Client: The target is a bacterial sterol carrier family protein, with this sequence: MNEVIKTAIHALEEKLPNGFDGSVKFEIENEGSVIVNETGCSESSDEADCTLTADKETFQDIMSGDLNSTAAFMQGKLKVDGDMGMAMRLASILA

The starting minibinder is: SEEARRALEQDFLEAIKEMRKRGAPQEEIKAVRKIYREVIENNAGEATIRRVRKFFRKILRQLR

Computed backbone of the complex, before any changes:
């Protein structure tokens, strides 16, 4: 498991200590994928109900609070596919 | 463009109307309102408007 993925998992666990009611996959371009669900967060390439795609820098900026996830979406830096309600609930938590 | 903003407003109002009709969580309704407000307040360009309209239309598709 690479350092970017390890860091992503730790950041997501900090934001979602009790997991997430749903399944969201974070595709970090050129690095891999992380899934968050009711059991927690793990590296996975499985399908999820909602997929968020961004490059490493965008994801790191969102997790650090330097970039609002809604702003990232509006700028085209974060792509959202799948269940839009799930995406909106997650965006609220990551703010 | 005024035409793009008018079209976005229509998609927004339709999305909110359908979300309320279907009993969508208030958290989701607030998120949609916030997105629309930010597009207008930031005087967003056409590319941003297209992305947000696509997002609103996906919400409508999933509700209908």
């Amino acid at each position: 498991m690479n350092e970017v993925i390890k860091t992503a998992i730790h950041a997501l666990e900090e934001k979602l200590p009790n997991g997430f009611d749903g399944s969201v996959k974070f595709e970090i371009e050129n690095e891999g994928s992380v899934i968050v669900n009711e059991t927690g967060c793990s590296e996975s390439s499985d399908e999820a109900d909602c997929t968020l795609t961004a490059d490493k820098e965008t994801f790191q900026d969102i997790m650090s609070g330097d970039l609002n996830s809604t702003a990232a979406f509006m700028q085209g830096k974060l792509k959202v596919d799948g269940d839009m309600g799930m995406a909106m609930r997650l965006a609220s938590i990551l703010a | 463009s005024e035409e793009a903003r008018r079209a976005l407003e229509q998609d927004f109002l339709e999305a909110i109307k359908e979300m309320r009709k279907r009993g969508a969580p208030q958290e989701e309704i607030k998120a949609v309102r916030k997105i629309y407000r930010e597009v207008i307040e930031n005087n967003a360009g056409e590319a941003t408007i297209r992305r947000v309209r696509k997002f609103f239309r996906k919400i409508l598709r999933q509700l209908r």

None of these binders has been made or assayed, so structures and binding effects alike are predictions. What does E28Y/V52M do to the binder?

Consultant: Predicted binding is far weaker. E28, on binder helix 2, rests against the target's G85 and M88. Y28 instead hydrogen bonds to target T70 and touches F73, M84 and M88, with the binder sitting differently. V52 on helix 3 only grazes the target, and M52 makes no lasting contact. Either mutation could be responsible, and the starting design remains the parent.

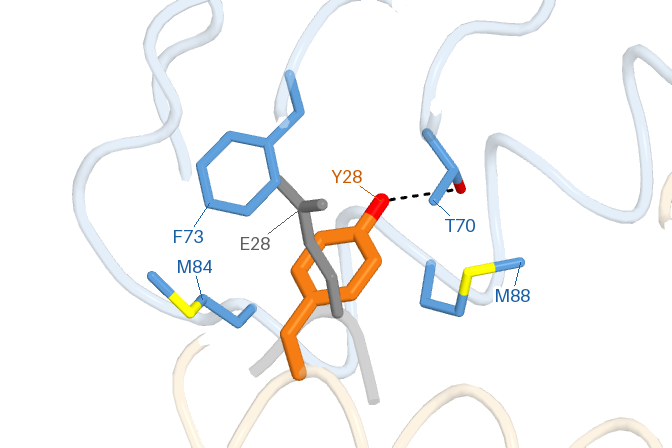
E28Y near target T70, F73, M84 and M88, with the old binder laid onto the new pose, the old side chain gray, the new one orange and target residues blue. Each close-up shows one of several predicted models, with close polar atoms joined by dashes; the discussion ignores those that don't recur across predictions.

Client: How about A31V/E38L?

Consultant: That design ranks better and becomes the parent. Both positions are on helix 2 and keep their target partners, M88 for V31 and M74 for L38. Methionine is flexible and nonpolar, so it plausibly prefers valine's extra carbons to alanine, and leucine to a charged glutamate. The gain comes even though binder E27 loses a hydrogen bond to target S92 and binder V32 loses touch with M88. Neither mutation can be credited alone.

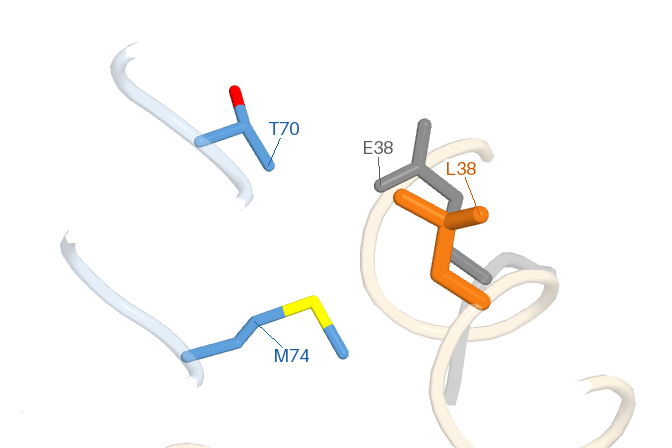
E38L beside target T70 and M74.

Client: What happens with E28K/T48E on that parent?

Consultant: Computed binding goes down sharply. Binder E28 lies against target G85, M88 and R89, while K28 loses R89, perhaps because both are positive. On helix 3, E48 still touches target M74 but lacks the threonine's hydrogen bond to its backbone. New contacts from binder L38 to target T70 and from binder R51 to the target's Q75 backbone evidently do not compensate. Both mutations are dropped.

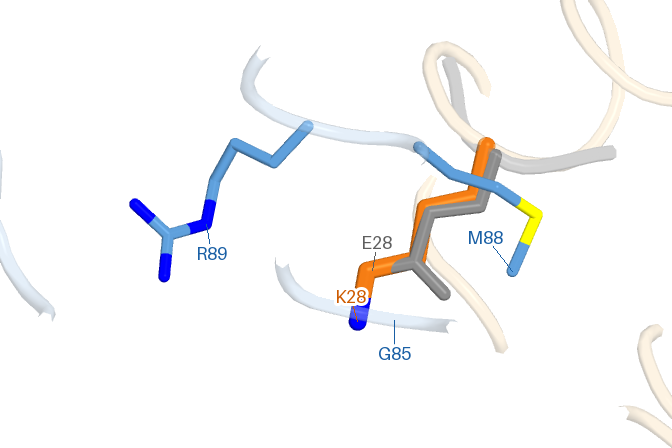
E28K with target G85, M88 and R89.

Client: And E28Y by itself?

Consultant: It ranks far worse than the parent, so E28 stays. The tyrosine keeps target G85, M88 and R89 as neighbours and adds a hydrogen bond to the G85 backbone, while binder Q62 picks up target D83. Those contacts alone do not explain the fall. A reasonable inference is that glutamate's negative charge near R89 is worth more than an added hydrogen bond.

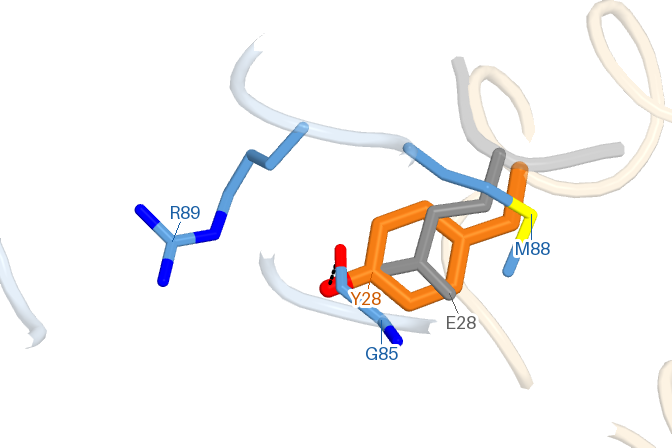
E28Y with target G85, M88 and R89.

Client: What does V39Y give?

Consultant: Predicted binding is stronger, and Y39 is carried forward. Curiously, V39 on helix 2 sits against target M74, whereas the tyrosine hardly brushes it. The gains appear elsewhere along the helix: binder K34 now hydrogen bonds to target N68 and touches T70, and binder E27 meets target S92. The benefit may therefore be indirect, coming from how the helix settles on the target.

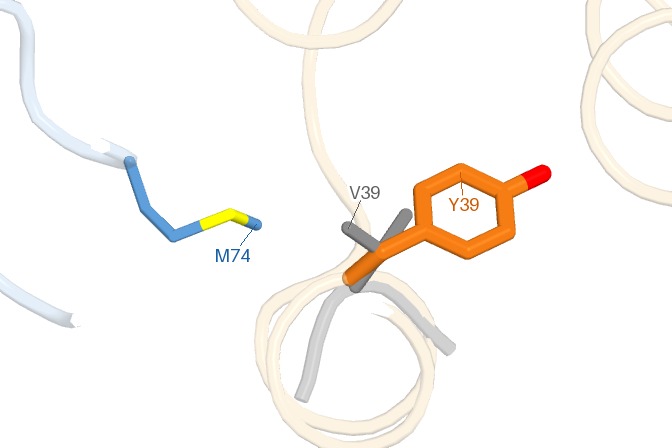
V39Y near target M74.

Client: How does K34A/Q62L fare?

Consultant: It ranks far worse, and the parent is kept. The variant cannot be placed reliably on the target, so only the old contacts offer clues. Alanine cannot reproduce binder K34's hydrogen bond to target N68. Q62, near the end of binder helix 3, hydrogen bonds to the backbone of target G82 and M84, which a leucine side chain cannot do. Either loss could matter.

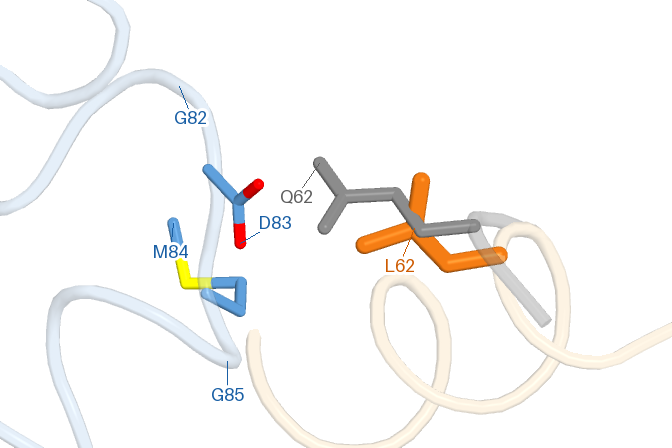
Q62L beside target G82, D83, M84 and G85.

Client: What about K34L/F55K?

Consultant: Computed binding goes down steeply, and neither mutation is kept. No dependable bound arrangement emerges. In the parent, F55 on helix 3 nestles among target F73, M84 and M88. Lysine would bring a charge into that nonpolar patch, which is probably costly. Leucine at binder position 34 also cannot hydrogen bond to target N68, so the blame may be shared.

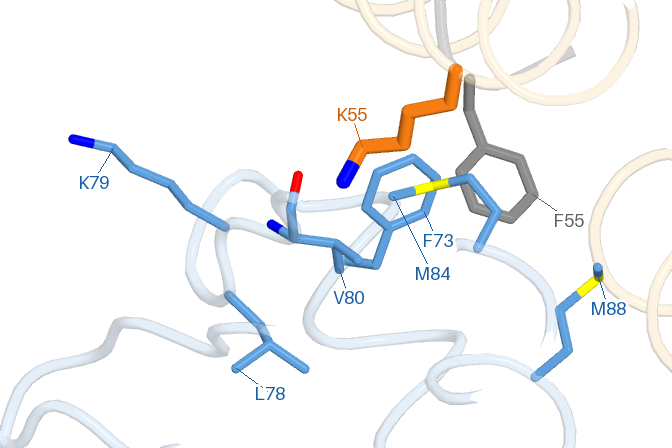
F55K laid onto the earlier design's pose, near target F73, V80, M84 and M88.

Client: And F55Y/K58E?

Consultant: Predicted binding is much weaker, so the parent stands. Y55 keeps target F73 and M84 but trades M88 for V80, suggesting that the hydroxyl shifts the ring. One turn along helix 3, K58 forms a salt bridge with target D81. E58 still leans on target M84 but loses that pairing, as expected when two acids replace opposite charges. The two effects cannot be separated here.

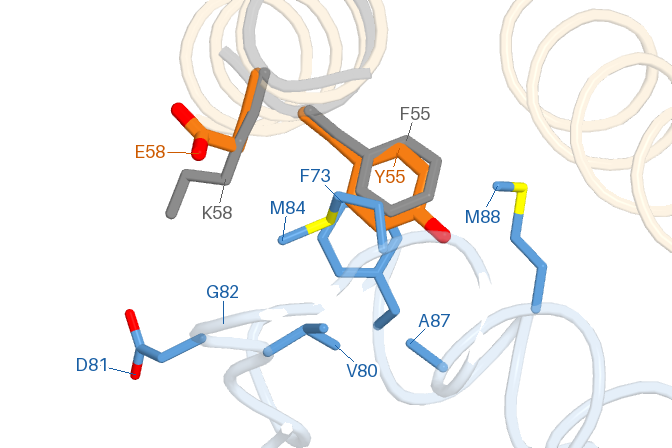
F55Y/K58E with target residues including F73, V80, D81, M84 and M88.

Client: What comes of R51H/K58Y?

Consultant: This design ranks far worse and is set aside. Its position on the target is too uncertain to read new contacts from. In the parent, R51 on helix 3 hydrogen bonds to the backbone of target M74 and lies against G76. Histidine may be too short to do the same, and tyrosine cannot replace binder K58's salt bridge to target D81.

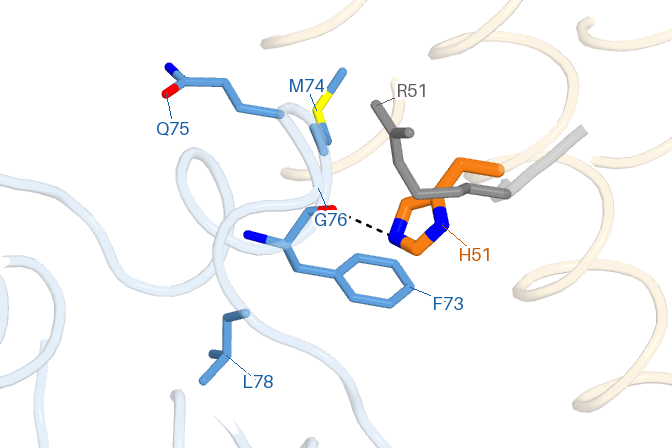
R51H near target F73, M74, Q75 and G76.

Client: How does I59Y/R64Q compare?

Consultant: Computed binding goes up, making this the new parent. I59 on helix 3 touches target M84 and M88, and Y59 keeps both while reaching G85. Glycine has no side chain, so it plausibly leaves room for a flat ring. Binder V32 gains target M88 and binder Q62 gains D83, although binder M19 loses M88 and binder I35 loses target T70 and F73. Position 64, in the binder's tail, has no stable contact before or after. That makes I59Y the likelier contributor, though no design isolates it.

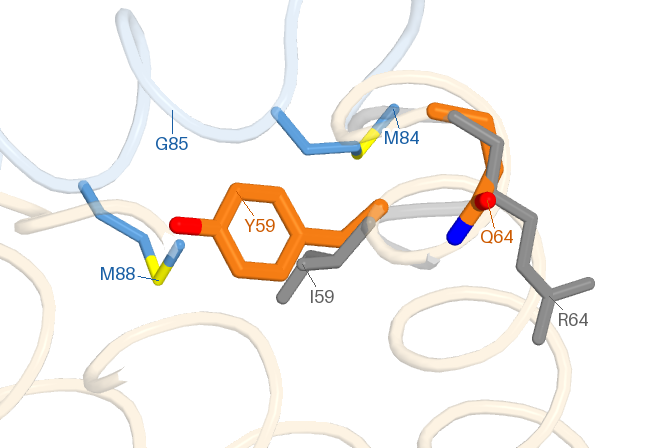
I59Y/R64Q with target M84, G85 and M88.

Client: What is the effect of E27I/F55Y?

Consultant: Predicted binding is far weaker, and both mutations are discarded. On helix 2, I27 keeps the glutamate's contact with target S92 and adds R89, but offers that arginine no opposite charge. Y55 again exchanges target M88 for V80, this time hydrogen bonding to the V80 backbone. Both designs containing F55Y lose that M88 contact, which casts suspicion on the hydroxyl, though each carries a second mutation.

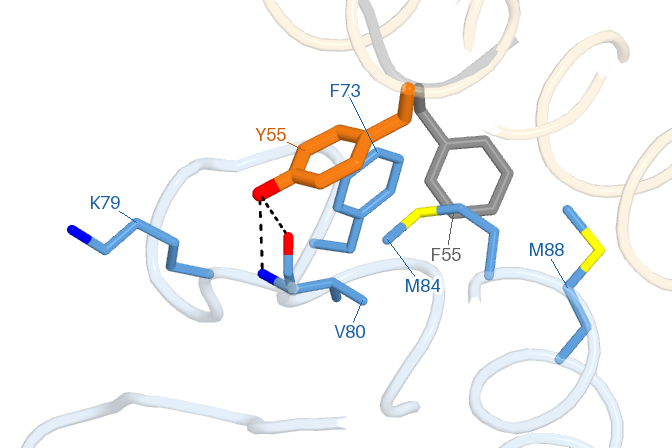
F55Y among target F73, K79, V80, M84 and M88.

Client: And F55W alone?

Consultant: Computed binding goes down a long way, so F55 stays. The phenylalanine fits against target F73, M84 and M88, whereas the tryptophan variant finds no convincing placement. As a single mutation, it shows that this position is sensitive in its own right. Together with the lysine and tyrosine designs, it suggests a site suited to a fully nonpolar ring no larger than phenylalanine's.

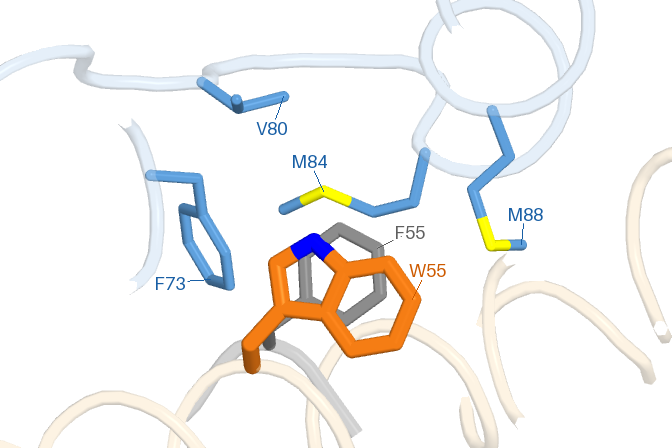
F55W with target F73, V80, M84 and M88.

Client: Where does E27R/Y59W land?

Consultant: It ranks far worse than the parent, which is retained. R27 still touches target S92 but brings its positive charge close to target R89, a likely repulsion. W59 has the same target partners as the tyrosine, M84, G85 and M88. However, binder E28 loses G85 and binder Q62 loses target D83, so the larger ring may also be displacing its neighbours.

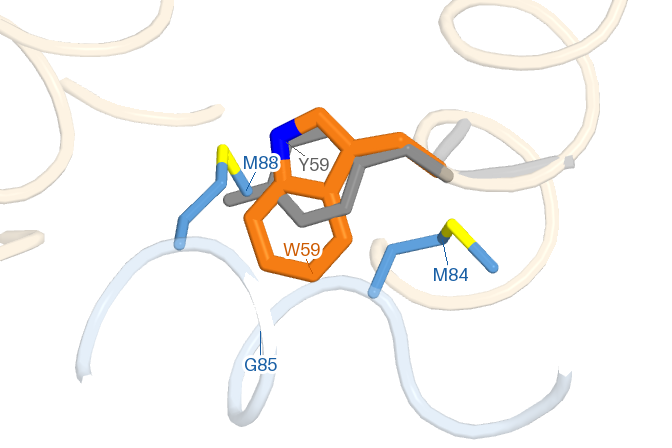
Y59W beside target M84, G85 and M88.

Client: What about V32F/I35M?

Consultant: Predicted binding is much weaker, and neither helix 2 mutation is adopted. F32 touches target M88 as the valine does, and M35 keeps the isoleucine's contact with target M74 while adding F73. The contacts do not account for the result. One possibility is that a bulky ring and a more flexible chain fit less well than the compact, branched originals.

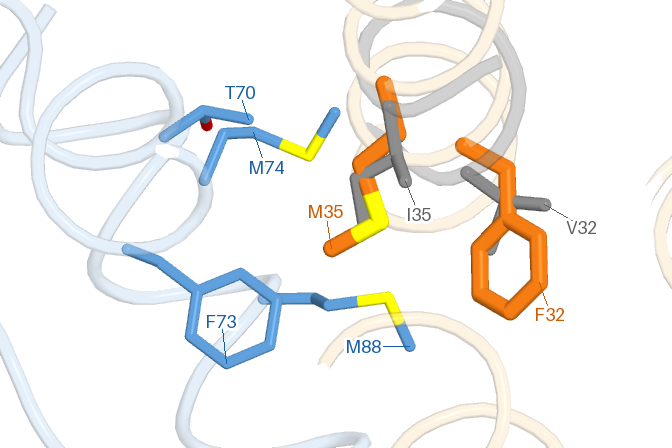
V32F/I35M with target T70, F73, M74 and M88.

Client: What does Q62P do?

Consultant: Computed binding goes down heavily, so Q62 is kept. The variant has no trustworthy placement. The parent's glutamine hydrogen bonds to the backbone of target G82 and M84 and rests against D83 and M84. Proline's side chain cannot make those bonds, and it tends to break helices, so it may also distort the end of helix 3.

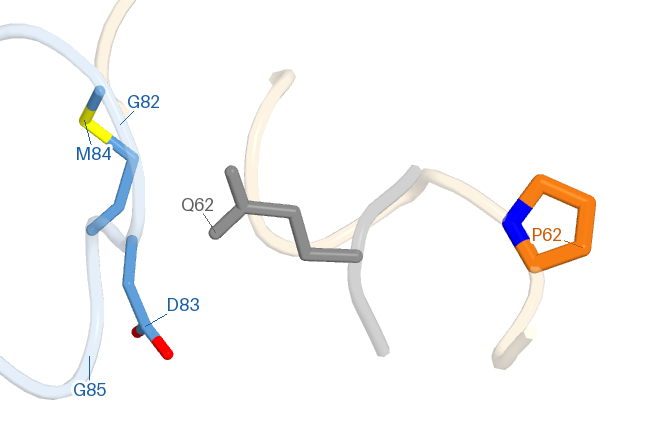
Q62P laid onto the earlier design's pose, beside target G82, D83, M84 and G85.

Client: And E28R/Q62M?

Consultant: That design ranks far worse and is not kept. How it would sit on the target is unresolved. In this parent, E28 forms a salt bridge with target R89, and arginine would turn that into a meeting of like charges. Methionine has roughly the reach of binder Q62 but lacks the amide that bonds to the target's G82 and M84 backbone. Both losses are plausible causes.

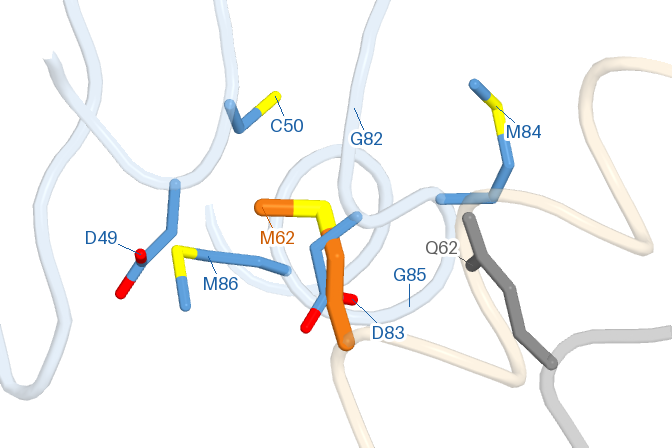
Q62M laid onto the earlier design's pose, with target residues including G82, D83, M84 and G85.

Client: Which design is best overall?

Consultant: The one carrying A31V/E38L/V39Y/I59Y/R64Q. It ranks far better than the start, and its interface is predicted with confidence. Its sequence is: SEEARRALEQDFLEAIKEMRKRGAPQEEIKVVRKIYRLYIENNAGEATIRRVRKFFRKYLRQLQ

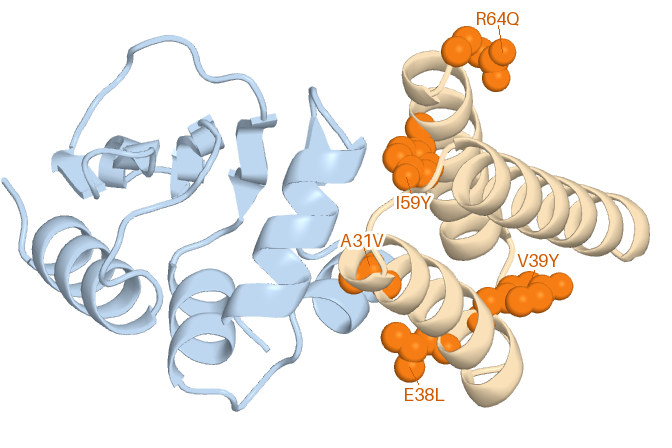
The whole final complex, with the target pale blue, the binder pale orange and side chains that differ from the start as orange spheres.

Client: So what does this target want from a binder?

Consultant: The predictions favor well-fitted nonpolar side chains over the target's F73, M74, M84 and M88. Binder helix 3 supplies the central F55, with Y59 spanning target M84, G85 and M88. Binder helix 2 supplies branched side chains, V31 and V32 against target M88, and I35 and L38 against target M74. Binder Y39 seems to help indirectly.

Around that patch, they favor an acid at binder position 28 facing target R89, and glutamine at 62 for the target's G82 and M84 backbone. The best design also keeps hydrogen bonds from binder K34 to target N68, and from binder T48 and R51 to the target's M74 backbone. Binder K58 stays against target M84, though its salt bridge to D81 is absent from the final model. Evidence for those four binder positions comes only from paired mutations.

The predictions argue against positive charge at binder positions 27 or 28, tyrosine at 28, polarity or extra size at 55, and losing the amide at 62. Tryptophan at 59 and the V32F/I35M pair also warrant caution, since larger side chains and added contacts do not by themselves mean stronger predicted binding.